Substitutions in a nanobody against an archaeal carboxymuconolactone decarboxylase family protein

Target sequence: MGGRKMRSGDEALKAFQKFSEDFPEDFQKFTTFASKPYMFFDPKTRELIITTILAAKGYESEFKFHLNELMRNGFTTEELKNLLLLLLIYLGAPKFLQVFRWCKEEGKL

Starting nanobody, numbered sequentially along the chain: QVQLQESGGGLVQAGGSLRLSCTYSGQGVFIYKMGWFRQAPGKERETVATIWRGLGSTQYADAVKGRFTISRDNAKDTVYLEMNSLKPEDTAVYYCASGAIRGFGSFEINWGQGTQVTVSS

The two are predicted to dock like this:
């Protein structure tokens, strides 16, 4: 019925490993291409952009992972509260409440 | 927590050889690329050689082509740098580095502490 949850990143790492094994040439091209724009932004800015996109799209596990990365990179609780309020303004109450719950579940509020 | 451990540095006479090793340890990451970098006194850190997981593609700085060989033991998460025909200008601190993916696509570069290579004339 319900199983034990794996840590949020472990399943994604297995998928990246399979990607590298089953599509080795494409994986090498992907990592070469993706790392450049990824590294272009400082870590706080990069994680804010990624976290906001994931919140809007409703990718819960990915949001929680990148929220933790964002906070590790100096995003404050006050900044997070204001981010959530921007979600309320531009995406409405249902999305705000959903993402607010996720932040509470991760212990960031 | 990711750690890179270099070994094999030292003092060698010009024309000599050294083999550097770097072992990766840590959890929650997937290493897709490893490499060696160096920094000589008063100079910026520069790429020496890189090697990708999977295909094993390699790249070398022009200054070391034909003299240095990078290789990888994927089962041990270890990368090697075989340095032959060493010159005094190869004197530098050599750093191992990894390109890794953590979690849901967080790219990161991890660095070792460095190992000194000194080539005397």
């Amino acid at each position: 019925m319900g199983g034990r949850k794996m840590r949020s990143g472990d399943e994604a790492l297995k998928a990246f490993q399979k990607f590298s094994e089953d599509f080795p040439e494409d994986f090498q091209k992907f990592t070469t291409f993706a790392s450049k724009p990824y590294m272009f932004f400082d870590p706080k800015t990069r994680e804010l952009i990624i976290t906001t996109i994931l919140a809007a799209k409703g990718y819960e596990s990915e949001f929680k992972f990148h929220l933790n990365e964002l906070m590790r990179n100096g995003f404050t609780t006050e900044e997070l509260k204001n981010l959530l309020l921007l979600l309320l303004i531009y995406l409405g109450a249902p999305k705000f409440l959903q993402v607010f719950r996720w932040c509470k579940e991760e212990g960031k509020l | 927590q990711v750690q890179l451990q270099e070994s094999g540095g030292g003092l060698v006479q010009a024309g000599g050889s050294l083999r550097l090793s770097c072992t990766y340890s840590g959890q929650g990451v997937f290493i897709y690329k490893m490499g060696w970098f160096r920094q000589a006194p008063g100079k910026e850190r520069e790429t020496v050689a890189t090697i990708w997981r999977g295909l094993g593609s390699t790249q070398y700085a022009d200054a070391v082509k034909g003299r240095f060989t990078i290789s990888r033991d994927n089962a041990k998460d270890t990368v090697y740098l075989e340095m032959n025909s060493l010159k005094p200008e190869d004197t530098a601190v050599y750093y191992c580095a990894s390109g890794a993916i953590r979690g849901f696509g967080s790219f990161e570069i991890n660095w070792g502490q460095g190992t000194q290579v000194t080539v005397s004339s």

All structures here are computed, and each effect on binding is a prediction from the modelled interface, not a measurement.

1. With Y32N+F107Y, the binder's predicted hold on the target loosens sharply. In the parent sequence, CDR1 Tyr32 rests against target Phe27 and Thr31, while CDR3 Phe107 covers Thr31, Ala34, Ser35 and Tyr38. Both replacements are more polar, which may suit this surface poorly, but the variant cannot be placed reliably.

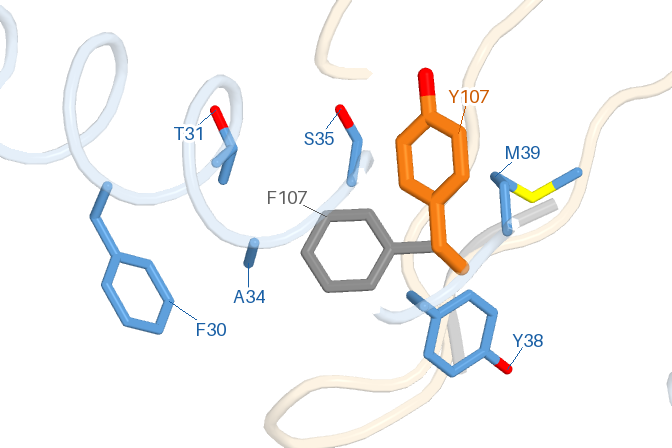
F107Y near target Thr31, Ala34, Ser35 and Tyr38, with the old side chain gray, the new one orange and target residues blue. Throughout, dashed lines are the polar contacts of just the one model drawn; a bond that most other predictions lack is treated as absent in the text.

2. F30T+G105V+E108F yields a binder predicted to grip far less firmly than the parent sequence. Binder Phe30 lies against target Gln17, Ser20 and Phe27, whereas Gly105 and Glu108 only graze the target. Threonine offers much less nonpolar surface than phenylalanine, though without a trustworthy pose that explanation is a guess.

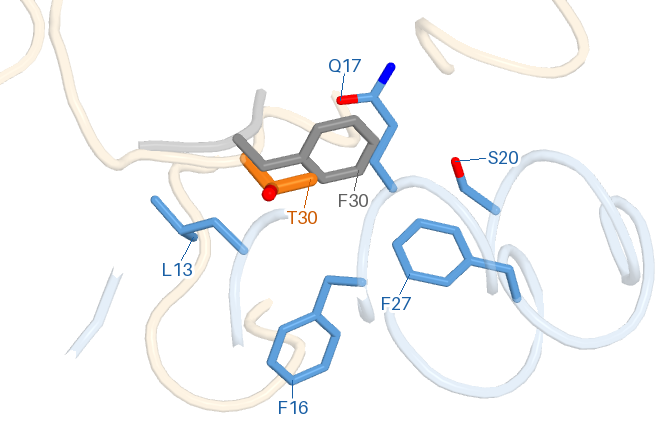
F30T overlaid on the parent's pose, beside target Phe16, Gln17, Ser20 and Phe27.

3. R102Y+S106G+F107N greatly weakens predicted binding. It removes the side chains behind Arg102's salt bridge to target Glu69, Ser106's hydrogen bond to target Tyr38 and Phe107's packing. No dependable complex emerges, and the losses cannot be separated.

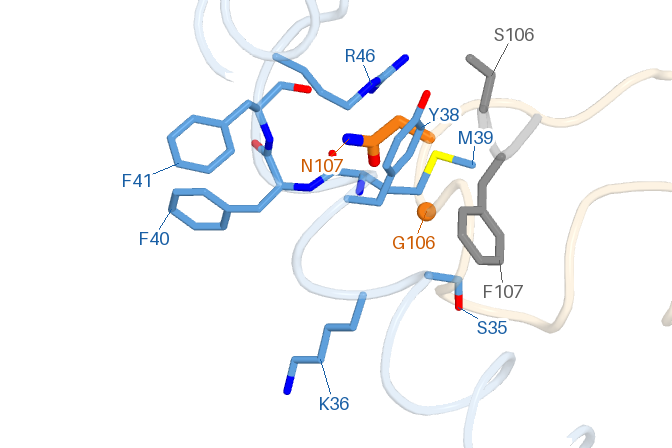
F107N+S106G overlaid on the parent's pose, near target Ser35, Tyr38 and Met39.

4. With S106T, the modelled hold loosens. The hydroxyl switches from target Tyr38 to His66, and binder Tyr32 gains a hydrogen bond to Ser35. However, Arg102 loses its salt bridge and Phe104 its backbone hydrogen bond to His66, suggesting that the new pairing disturbs CDR3.

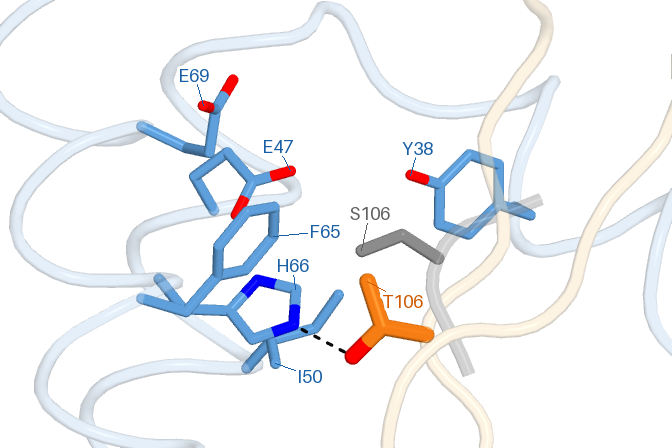
S106T among target Tyr38, Phe65, His66 and Glu69.

5. L55A+F104W+G105D+S106N yields a binder with a much weaker predicted grip. The parent's Phe104 nestles among target Ser8, Gly9, Ala12, Ser61, Glu62 and Phe65. Tryptophan could be too large there, or Asp105 could put a charge beside target Phe16, but the pose is too uncertain to tell.

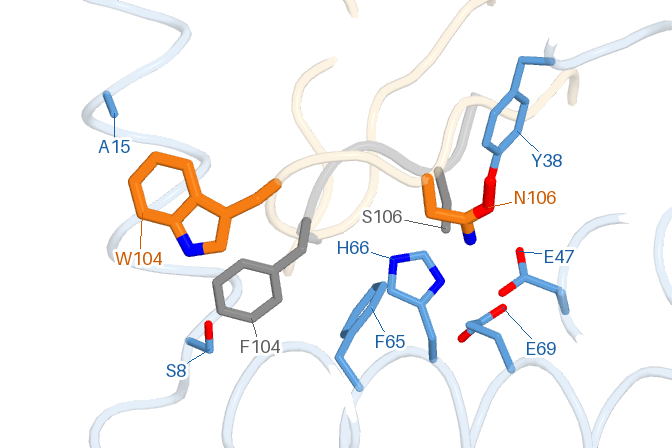
F104W+S106N near target Ser8, Tyr38, Phe65 and His66.

6. F107I+E108D has essentially no effect on predicted binding. Ile107 keeps the backbone hydrogen bond to target Tyr38 and shifts its packing from Thr31, Ala34 and Ser35 toward Met39. Asp108 loses glutamate's faint contact with Met39. Position 107 apparently accepts a hydrophobic side chain without a ring. The starting sequence remains the parent.

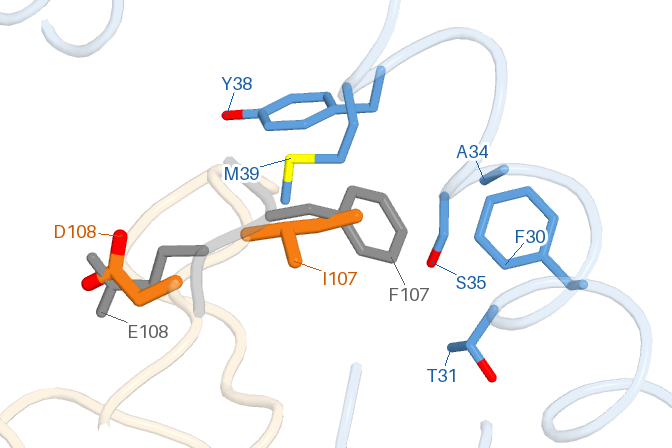
F107I+E108D beside target Thr31, Ala34, Tyr38 and Met39.

7. With L55A, the predicted hold tightens. CDR2 Leu55 sits against target Pro24 and Glu25, while alanine only brushes Pro24. The contacts don't explain the gain, although a smaller side chain might let the loop settle more comfortably. This design becomes the parent sequence.

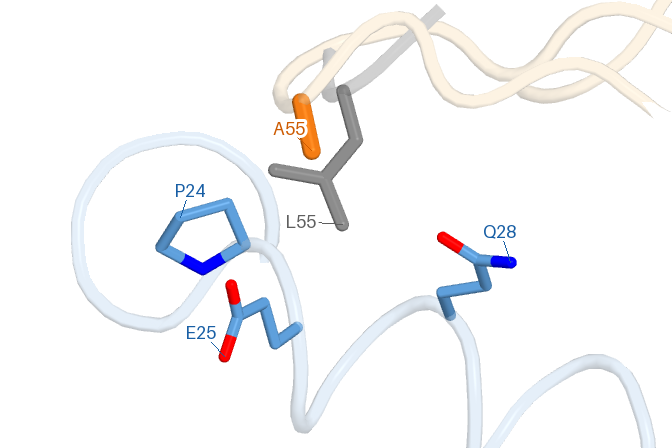
L55A next to target Pro24, Glu25 and Gln28.

8. G28F+I101L+R102Q+G103L yields a binder expected to grip far less firmly than its parent, with no reliable placement. Binder Gly103 skims target Gly9, Ala12, Leu13, Phe16 and Phe65, so leucine may not fit. The design also adds bulk near Leu13, reshapes Ile101 against Phe16 and Phe27, and removes Arg102's charge.

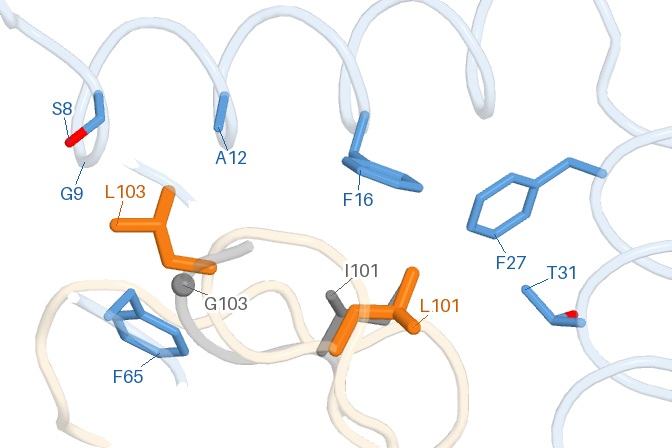
G103L+I101L near target Gly9, Ala12, Phe16 and Phe27.

9. R102S+G103R+F104L+I109L severely weakens predicted binding and leaves the pose unresolved. Again Arg102 goes and Gly103 grows, while the ring at 104 disappears and the side chain against target Met39 changes shape. Crowding at 103 is plausible but not isolated.

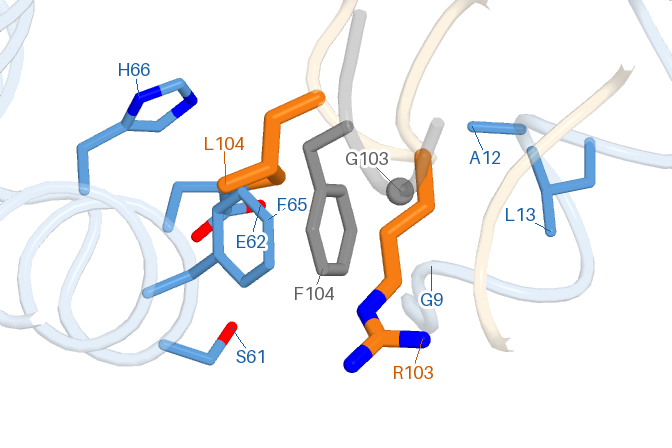
F104L+G103R among target Ala12, Leu13, Glu62 and Phe65.

10. With S106A, the computed hold is about unchanged. Alanine gives up the hydrogen bond to target Tyr38 and leans on Phe65 instead, so a small nonpolar contact seems able to replace the hydroxyl. The parent keeps serine.

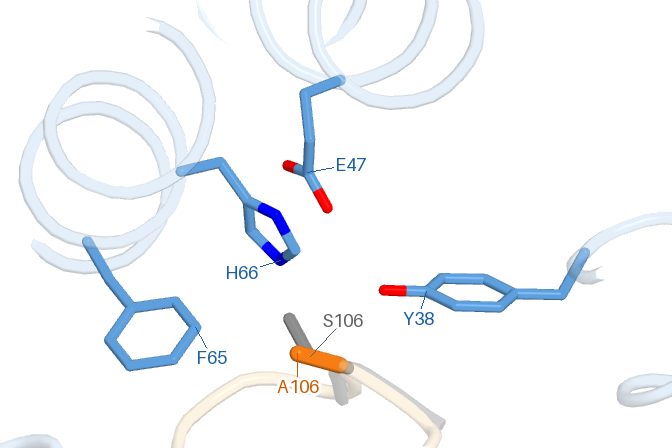
S106A beside target Tyr38, Phe65 and His66.

11. Y32F+S106T yields a binder predicted to grip less firmly than the parent sequence. Phe32 retains tyrosine's contacts with target Phe27 and Thr31. Thr106 hydrogen-bonds to Tyr38 through side chain and backbone, and Gly105 adds a backbone bond there, but Arg102 loses Glu69. The resemblance to design 4 makes threonine the likelier cause, despite the extra hydrogen bonds.

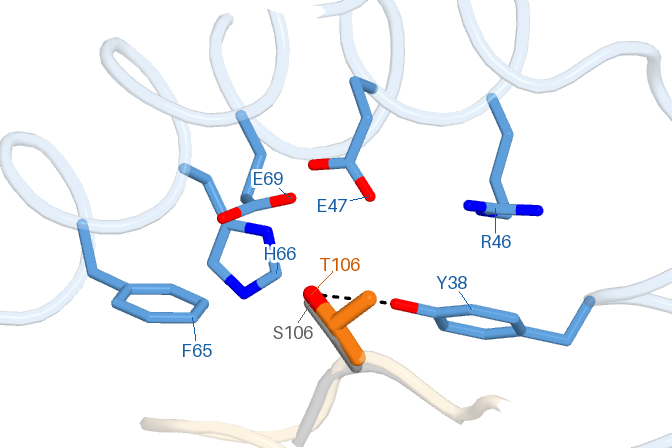
S106T near target Tyr38, Phe65, His66 and Glu69.

12. G28P+R102K+F104D weakens predicted binding drastically, and no credible pose results. Lysine preserves the charge at 102, but Asp104 replaces a well-packed ring with a carboxylate that could repel target Glu62. Proline may also constrain CDR1.

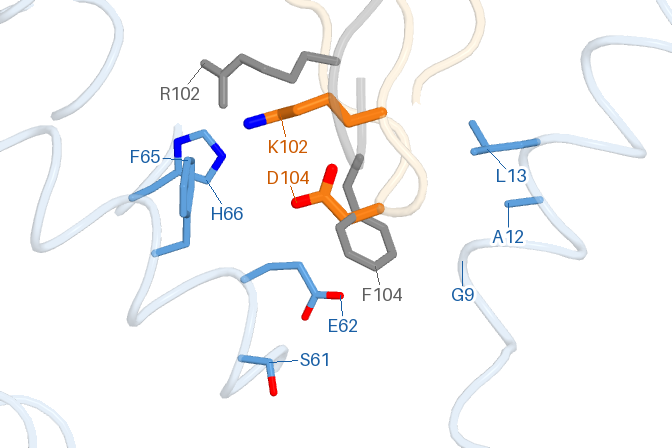
F104D+R102K near target Ala12, Ser61, Glu62 and Phe65.

13. With G54A+G105L, the modelled hold tightens. Gly54 has no lasting contact, whereas Ala54 meets target Ser20. Gly105 only grazes target Phe16 and Tyr38, whereas Leu105 settles against the target's Phe16 and Phe30. The added nonpolar packing seems to outweigh losing Arg102's salt bridge and Phe107's backbone hydrogen bond to Tyr38. Both substitutions carry forward.

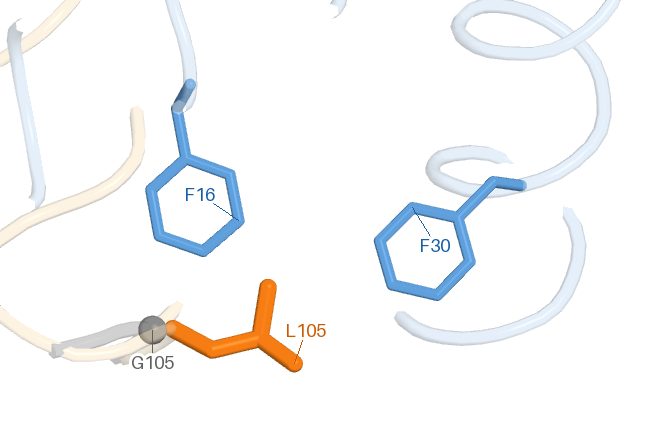
G105L against target Phe16 and Phe30.

14. F30L+F104Y+S106V+I109E yields a binder with a firmer predicted grip, and it becomes the parent sequence. Binder Leu30 keeps target Phe16, Gln17 and Phe27 but leaves Ser20. Tyr104 preserves the old ring's contacts except Ser8, and Glu109 still touches Met39. Val106 trades the Tyr38 hydrogen bond for packing against Phe65 and Glu69, and Arg102 regains its salt bridge despite nearby target Arg72. No substitution can take sole credit, but valine's shape resembles threonine's, so branching alone probably doesn't explain designs 4 and 11.

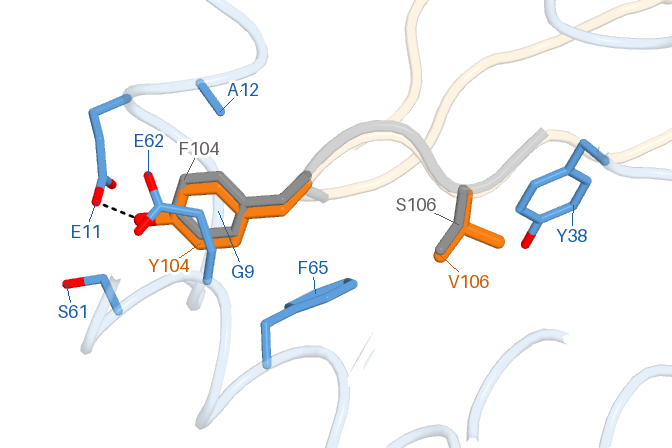
F104Y+S106V among target Ala12, Tyr38, Glu62 and Phe65.

15. R53I+S57T+I101F improves predicted binding. Phe101 extends isoleucine's contact with target Phe16 to Leu13 and Phe27, a natural setting for an aromatic ring. Thr57 keeps serine's hydrogen bond to Gln28 and also presses against it. Neither residue at 53 makes steady contact, and binder Phe107 leaves Thr31. The added packing probably explains the gain, and all three substitutions carry forward.

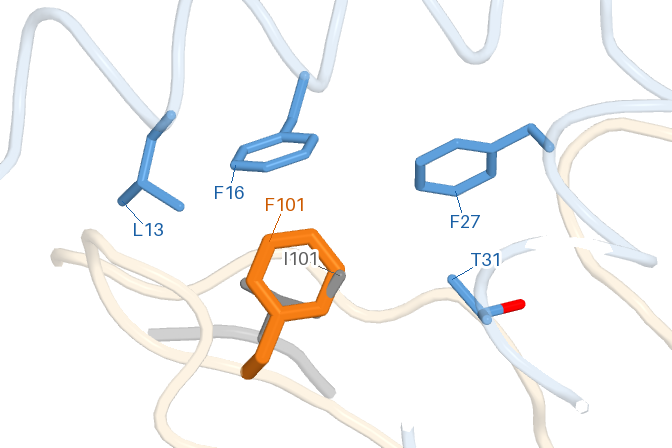
I101F beside target Leu13, Phe16 and Phe27.

16. With A55L+F101I, the predicted hold loosens. Ala55 now rests on target Pro24 and Glu25. Leucine also reaches Gln28, but neighboring Ala54 loses Ser20 and Pro24, hinting that the bulk displaces CDR2. Ile101 gives up Leu13, although Phe107 recovers Thr31. This agrees with designs 7 and 15 without separating the two reversions.

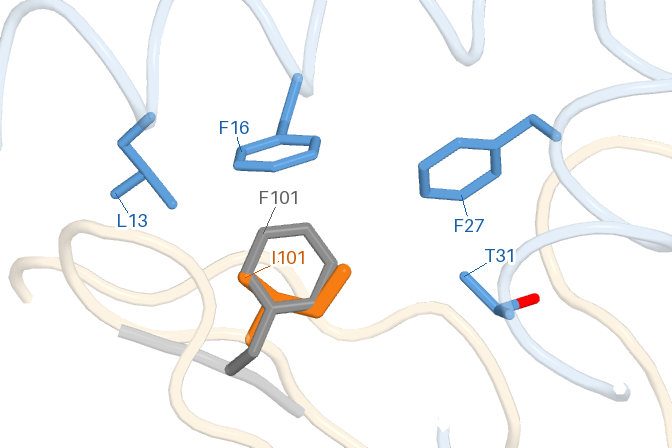
F101I beside target Leu13, Phe16 and Phe27.

The best overall is design 15, which has a confidently modelled interface and is predicted to bind far better than the start: QVQLQESGGGLVQAGGSLRLSCTYSGQGVLIYKMGWFRQAPGKERETVATIWIAAGTTQYADAVKGRFTISRDNAKDTVYLEMNSLKPEDTAVYYCASGAFRGYLVFEENWGQGTQVTVSS

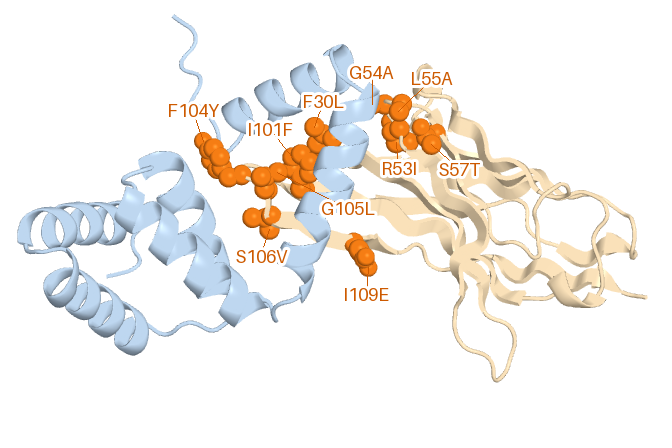
The final complex, with the target pale blue, the binder pale orange and side chains that differ from the start as orange spheres.

The predictions favor hydrophobic coverage of the target's helical residues Leu13, Phe16, Phe27 and Phe30, supplied by binder Leu30, Tyr32, Phe101 and Leu105. They also favor phenylalanine or tyrosine at 104 between target Ala12 and Phe65, a small side chain such as valine at 106, and a hydrophobic one at 107 against Tyr38. In CDR2, alanines at 54 and 55 suit target Ser20, Pro24 and Glu25, while Trp52 and the hydrogen-bonding Thr57 engage Gln28. Only L55A shows a predicted gain as a lone substitution.

The models argue against leucine at 55 and threonine at 106. Arg102 opposite target Glu69 looks worth keeping, although one improved design lacks that salt bridge. Replacing Arg102, enlarging Gly103, putting tryptophan or a nonaromatic residue at 104, or making 107 more polar always accompanies a large predicted loss. Those changes only appear alongside others, so treat them as cautions.